Substitutions in a minibinder against a nuclear transport factor 2 family protein

Let us begin with the surface that the binder covered: a stretch of beta sheet with many nonpolar side chains, bordered by loops and a piece of helix. It belonged to our target, a nuclear transport factor 2 family protein from Sphingomonadales, and the binder was a helical minibinder of 76 residues. Every structure and binding outcome here was computed, and none was measured.

The target sequence: MSEATEVLADLYGAFAAGDGERLGALLGNTHWVEASGGPYGGTYRGFGEVAANVFGPIGNDVGDFSAKPDSIAPVGDDAALALGFYRGTTANGPIEIRFAHLAHVADGAIVRFEQFTDTHQWQQATAS

The starting binder: VSVETLTMEEVVEKLLEAAPEMARLNPDHREVQRYYLALAQSVVDGQLDEARALLREMYRRLAELRAAHEEARRRQ

Backbone model:
């Protein structure tokens, strides 16, 4: 398994564990792109912005939230692509939403992250 | 650019280059995300020919969106 695939897998483990120290180490210098058209869409820099604009809002909107990859593959020497599902329960019912995540890794940290997902399902789930 | 010679890493790079313009020009976000998720699936599966084919289709669609956008502006 490449370093990039190990680091990306580590992100999911750290998030699931609520390990803020590990998340900070992984994302301290990241350029994080949340899919345009979704409720959290935008570009965020560093752990603080990602937590405030992505992790926090998702936690407020989705009970028992999880993001679990079912496969991770290397892309070149320094990137990895994961496919998986977001799961949990919103005010509008349960969700099971496909994602792809592309991470570029340098020095054991995620320096660039791109989310691809079904933004229509996200908009429906989070609608008031 | 000739898609037939791209490596998998280059296919992914081309997706990232096109994604912002696709998002700006295509009001149907479901279509945009379907292209990305399908291409991502082919990458994870190691299906280079399929990934290249999906990138070609995405470029063709982007060209259609560009043409439609320009026509709409000329009518205003």
């Amino acid at each position: 398994m490449s370093e990039a695939t190990e680091v990306l897998a580590d992100l999911y483990g750290a998030f699931a564990a609520g390990d803020g120290e590990r998340l900070g180490a992984l994302l301290g210098n990241t350029h994080w792109v949340e899919a345009s058209g979704g409720p959290y869409g935008g570009t965020y820099r560093g752990f603080g912005e990602v937590a405030a604009n992505v992790f926090g809002p998702i936690g407020n909107d989705v009970g028992d939230f999880s993001a679990k990859p079912d496969s991770i593959a290397p892309v070149g020497d320094d990137a990895a692509l994961a496919l998986g599902f977001y799961r949990g329960t919103t005010a509008n019912g349960p969700i099971e939403i496909r994602f792809a995540h592309l991470a570029h890794v340098a020095d054991g940290a995620i320096v660039r992250f791109e989310q691809f997902t079904d933004t229509h399902q996200w908009q429906q789930a989070t609608a008031s | 650019v000739s898609v037939e010679t791209l490596t998998m890493e280059e296919v992914v790079e081309k997706l990232l280059e096109a994604a912002p313009e696709m998002a700006r020009l295509n009001p149907d976000h479901r279509e945009v995300q379907r292209y990305y998720l399908a291409l991502a699936q082919s990458v994870v599966d190691g299906q280079l020919d399929e990934a290249r084919a999906l990138l070609r289709e995405m470029y063709r669609r982007l060209a259609e969106l560009r043409a439609a956008h320009e026509e709409a502006r000329r009518r205003q």

From the binder's first helix, E9, V12 and L16 reached a patch made of target V75, G76, L102 and E114. Its second helix ran across the sheet, from H29 and R30, against target G37 and H120 respectively, to V43 and V44, against target L81. A script chose the substitutions, making each in the best design so far, which I will call the parent.

1. Consider A23L, in the binder's first helix. Relative to the parent, predicted affinity was lowered. The alanine had only grazed S36 in a target loop, and leucine found no lasting partner. Elsewhere, binder L16 lost target E114 and binder L37 lost target T117, so the added bulk may have nudged the binder out of position.

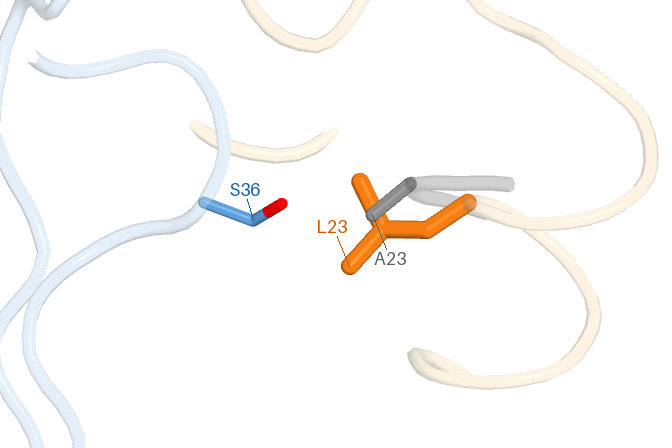
A23L beside target S36, with the old side chain in gray, the new one in orange and the target in blue. Here and below, any dashes link polar atoms that lie close in one sampled model; a bond that most other predictions lack is treated as absent in the text.

2. Against the target, the L37E form was predicted to perform far worse than the parent. From the second helix, L37 had rested on target F99, A100, F116 and T117, and with glutamate the binder could not be placed reliably. Burying a charge against this largely nonpolar patch was probably too costly.

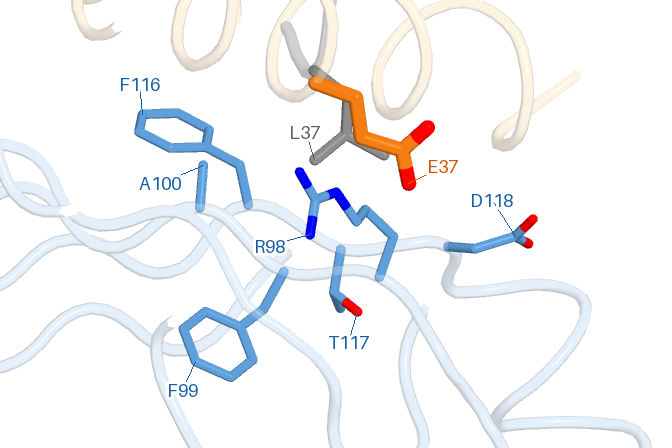
L37E laid onto the parent's pose, with target R98, F99, A100, F116, T117 and D118.

3. Versus the parent, Y36L was computed to bind far worse. The tyrosine, also in the second helix, had leaned on target F116, and the leucine variant had no dependable binding arrangement. A branched side chain may have fitted poorly there, though this did not establish that a ring was required.

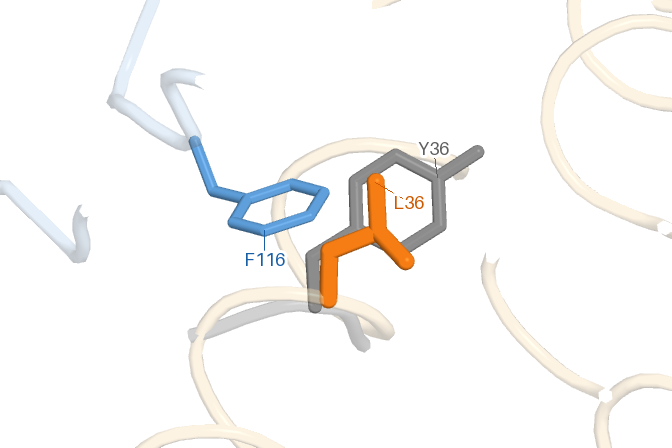
Y36L next to target F116.

4. Now consider L37W. Modelled affinity fell far below the parent's. Tryptophan kept the position nonpolar, yet where leucine had nestled against target A100 and F116, the placement of the whole binder became uncertain. I would infer that size and shape mattered here along with nonpolar character.

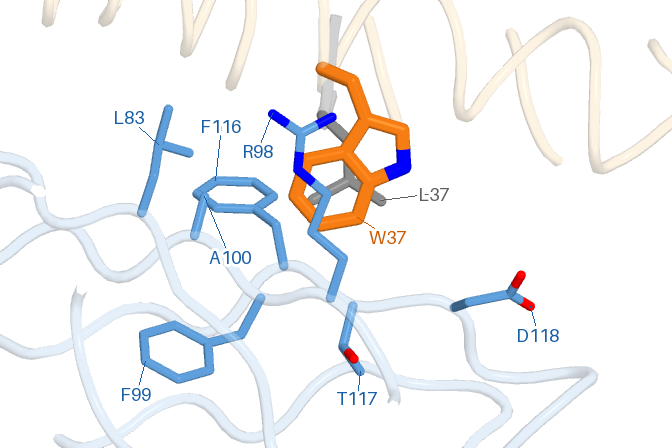
L37W among target L83, R98, F99, A100, F116, T117 and D118.

5. The E9I form performed far worse than the parent in the prediction. E9, in the first helix, had lain against target V75 and G76, where a strand turns into a loop. Isoleucine might seem a natural partner for valine, but no convincing complex emerged. Glutamate's polarity or its greater ease in a helix may have counted; the contacts alone did not say.

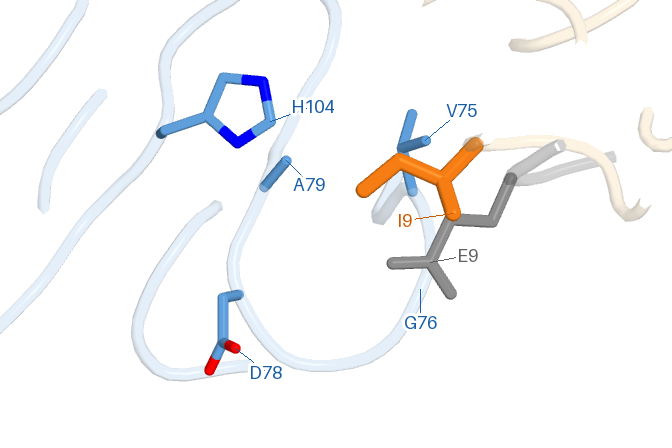
E9I with target V75, G76, D78, A79 and H104.

6. Compared with the parent, A40W was expected to bind far worse. The alanine's methyl group had pointed from the second helix onto target L81, and with tryptophan there was no settled fit. A large, rigid ring presumably could not be housed where the helix came so close to the sheet.

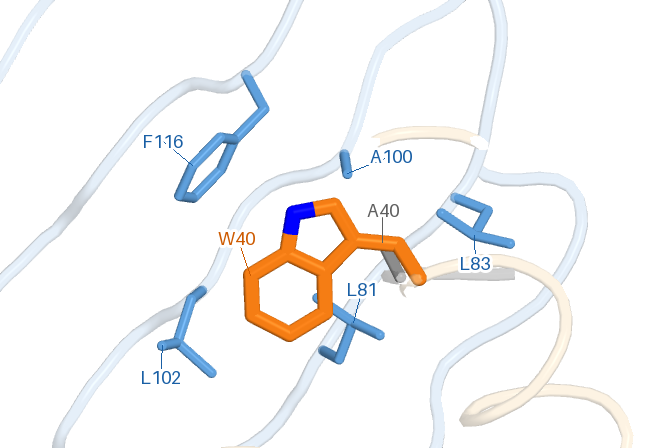
A40W with target L81, L83, A100, L102 and F116.

7. Take A40G, at the same position. Predicted affinity was lowered sharply relative to the parent. Glycine removed the methyl group that had met target L81, and the binder's position became doubtful. Both that lost packing and glycine's tendency to loosen a helix could have contributed.

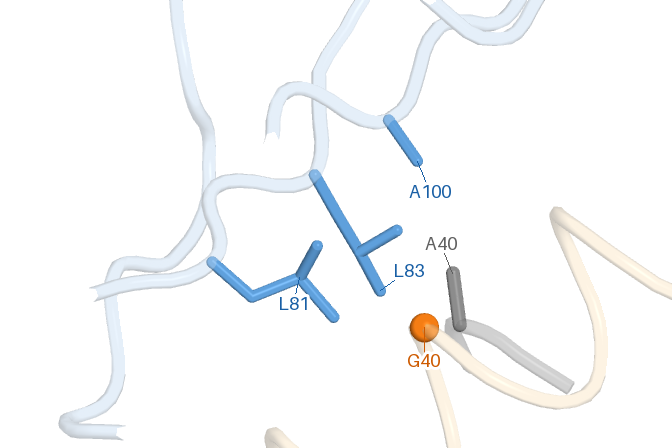
A40G facing target L81, L83 and A100.

8. Against the target, the L16F form was modelled as far worse than the parent. In the first helix, phenylalanine kept leucine's contacts with target L102 and E114 and added F116, while binder V44 lost target L81. Perhaps the ring shifted the second helix. Notice that a new local contact did not make a better design.

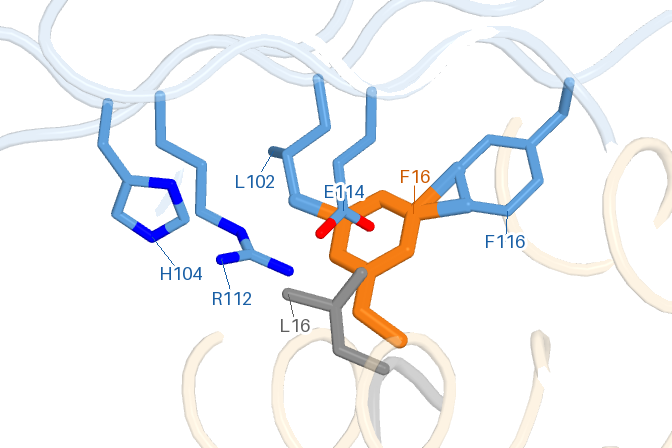
L16F with target L102, H104, R112, E114 and F116.

9. Versus the parent, A40R was predicted to bind worse. Alanine had touched target L81, whereas arginine hydrogen-bonded to target S71 and lay against L83, with the binder sitting differently. The long, flexible side chain apparently found a polar partner at the expense of the original fit.

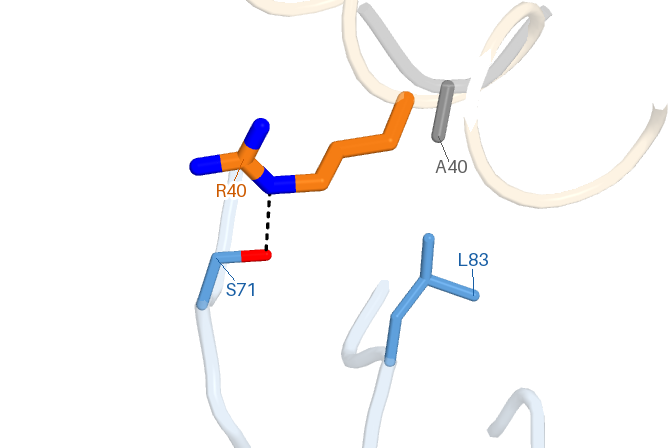
A40R with target S71 and L83, the old binder laid onto the new pose.

10. Consider Y36D. Computed affinity was neither clearly raised nor lowered, so the parent stayed. Aspartate met target F116 as tyrosine had, while binder V44 gained target A73 and binder H29 lost target G37. The aromatic ring thus seemed dispensable, although the contacts did not explain why aspartate was tolerated when leucine was not.

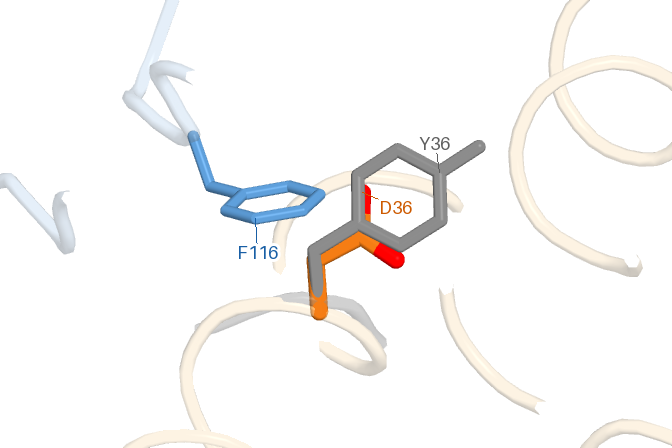
Y36D next to target F116.

11. The V43P form was expected to perform far worse than the parent. Valine had covered part of target L81, and with proline no trustworthy complex formed. Proline lacks the backbone hydrogen that a helix uses for bonding, so it probably distorted the binder's main contact helix.

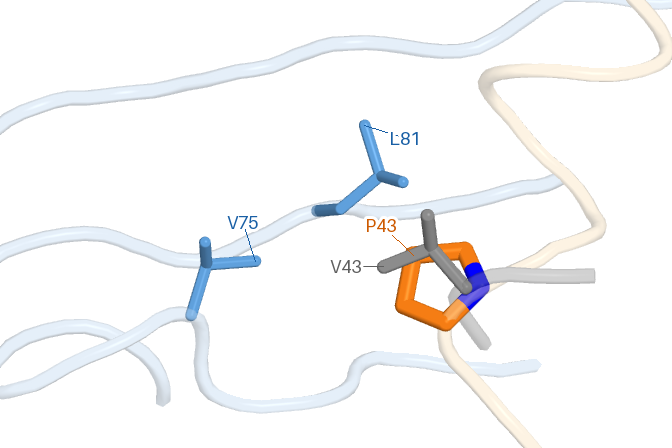
V43P laid onto the parent's pose, with target V75 and L81.

12. Set beside the parent, A40S bound far worse in the prediction. Serine added only a hydroxyl to the side chain that had touched target L81, yet the binder lost its well-defined placement. That hydroxyl may have been shielded from water with nothing to bond to.

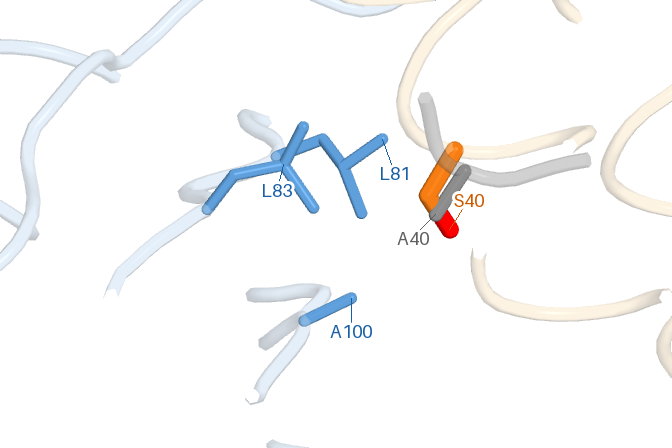
A40S facing target L81, L83 and A100.

13. Next consider E9V. Predicted affinity dropped far below the parent's. As with isoleucine, glutamate's contacts with target V75 and G76 gave way to an uncertain complex. Both replacements were nonpolar and branched close to the backbone, so we could not separate loss of charge from strain on the helix.

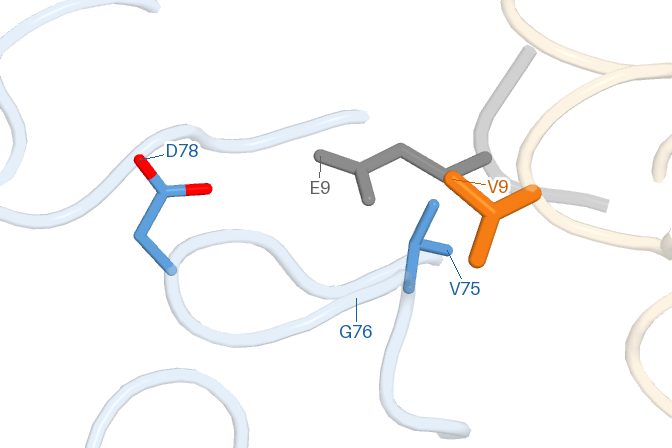
E9V with target V75, G76 and D78.

14. Against the target, the Q41K form was computed to do far worse than the parent. From the second helix, glutamine had rested on target L83 and hydrogen-bonded to target R98; the lysine variant found no reliable seat. Lysine cannot accept a hydrogen bond from arginine, and their positive charges likely repelled each other.

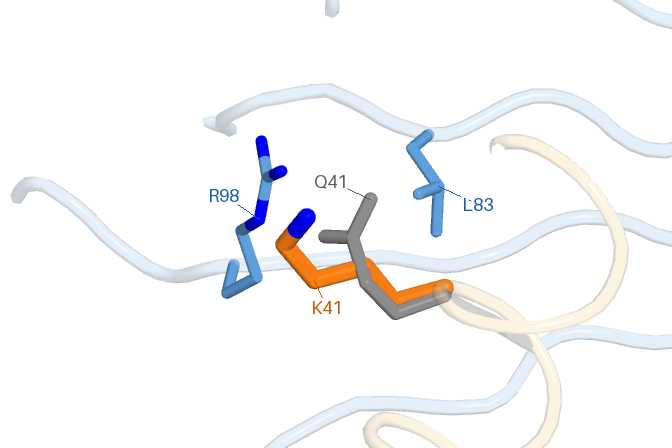
Q41K with target L83 and R98.

15. Versus the parent, A40T was modelled to bind far worse. Threonine put a hydroxyl and a branch where alanine had met target L81, and the binding arrangement was again unresolved. With smaller, larger and polar replacements all behind it, alanine seemed closely matched to this space.

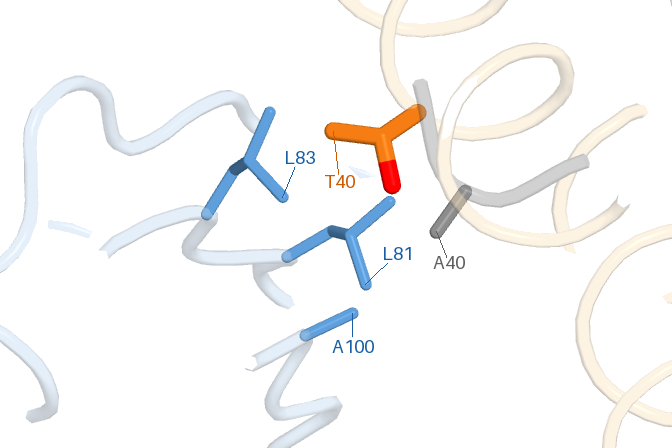
A40T facing target L81, L83 and A100.

16. Take L37Q. Relative to the parent, expected affinity was greatly lowered. Leucine's packing against target F99, A100, F116 and T117 was exchanged for no clear placement at all. Since glutamine is neutral, charge was probably not the whole trouble with glutamate, and the site appeared to prefer a medium-sized nonpolar group.

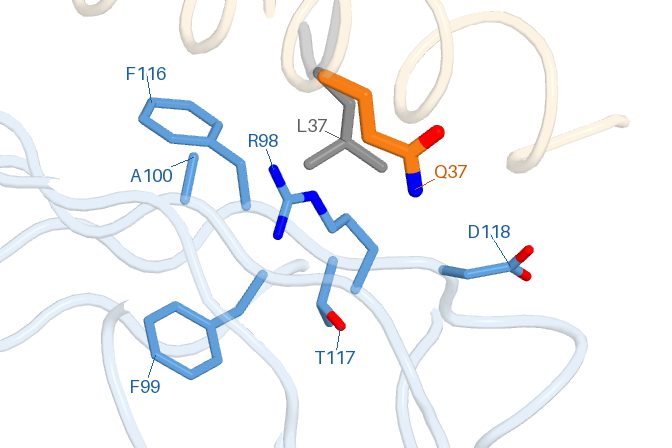
L37Q laid onto the parent's pose, with target R98, F99, A100, F116, T117 and D118.

17. The Q33D form was predicted to perform far better than the parent, and it became the new parent. Glutamine, in the second helix, had touched target T117 and T119 and hydrogen-bonded to the T117 backbone. Aspartate touched T117, D118 and T119, and bonded to both the backbone and the side chain of T119. A short carboxylate suits the exposed donors at the start of a helix, where T119 sat, and this plausibly outweighed the like charge of target D118 nearby. Binder V44 also gained target A73, while binder L37 lost target A100 and F116.

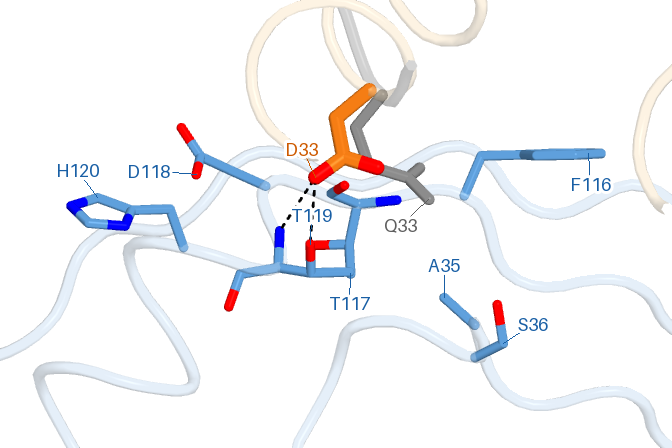
Q33D with target A35, S36, F116, T117, D118, T119 and H120.

18. Versus the parent, now carrying Q33D, L54V was predicted to bind better, and it was kept. Neither leucine nor valine at this third-helix position made sustained contact with the target. Binder V44 gained target S71, while binder V12 lost target L102 and binder L16 lost target L102 and E114. The smaller side chain may have altered how the helices sat together, but the contacts did not account for the gain.

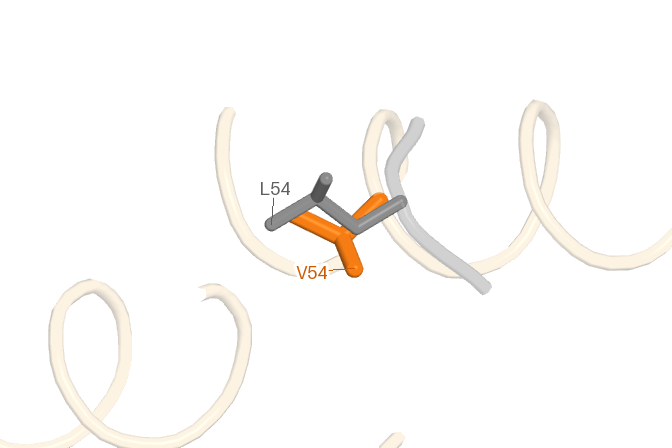
L54V, with no target residue close enough to be drawn.

The best design overall was therefore Q33D+L54V, predicted to bind far better than the start and with a confidently modelled interface.

Its sequence: VSVETLTMEEVVEKLLEAAPEMARLNPDHREVDRYYLALAQSVVDGQLDEARAVLREMYRRLAELRAAHEEARRRQ

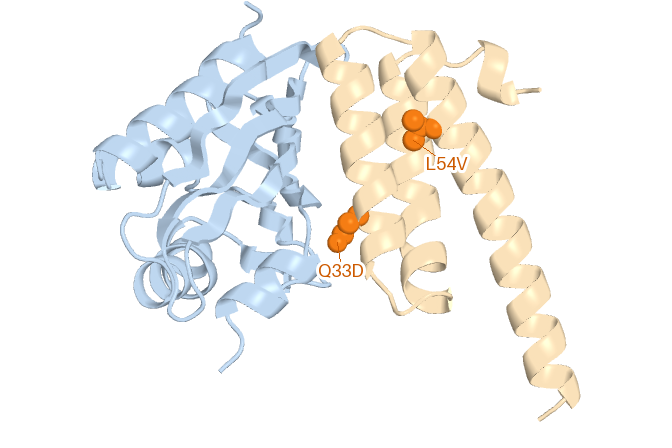
The whole final complex, with the target pale blue, the binder pale orange and the side chains of Q33D+L54V as orange spheres.

So what did this target want from a binder? The predictions favored an interface carried by the binder's second helix: aspartate at 33 to hydrogen-bond with target T119, leucine at 37 against target R98, F99 and T117, and alanine at 40 against target L81. They preferred glutamine to lysine at 41, beside target L83, although its bond to R98 was absent from the final complex. Position 36, on target F116, accepted tyrosine or aspartate but not leucine. Binder V44, never varied, ended up against target S71, A73 and L83.

In the first helix, the predictions favored glutamate at 9 by target V75 and G76, leucine at 16, finally against target F116, and alanine at 23. Away from the interface, they preferred valine at 54 in the presence of D33. They argued against extra bulk at 16, 23 and 37, polar groups at 37, every replacement tried at 40, isoleucine or valine at 9, a positive charge facing target R98, and proline within the main contact helix.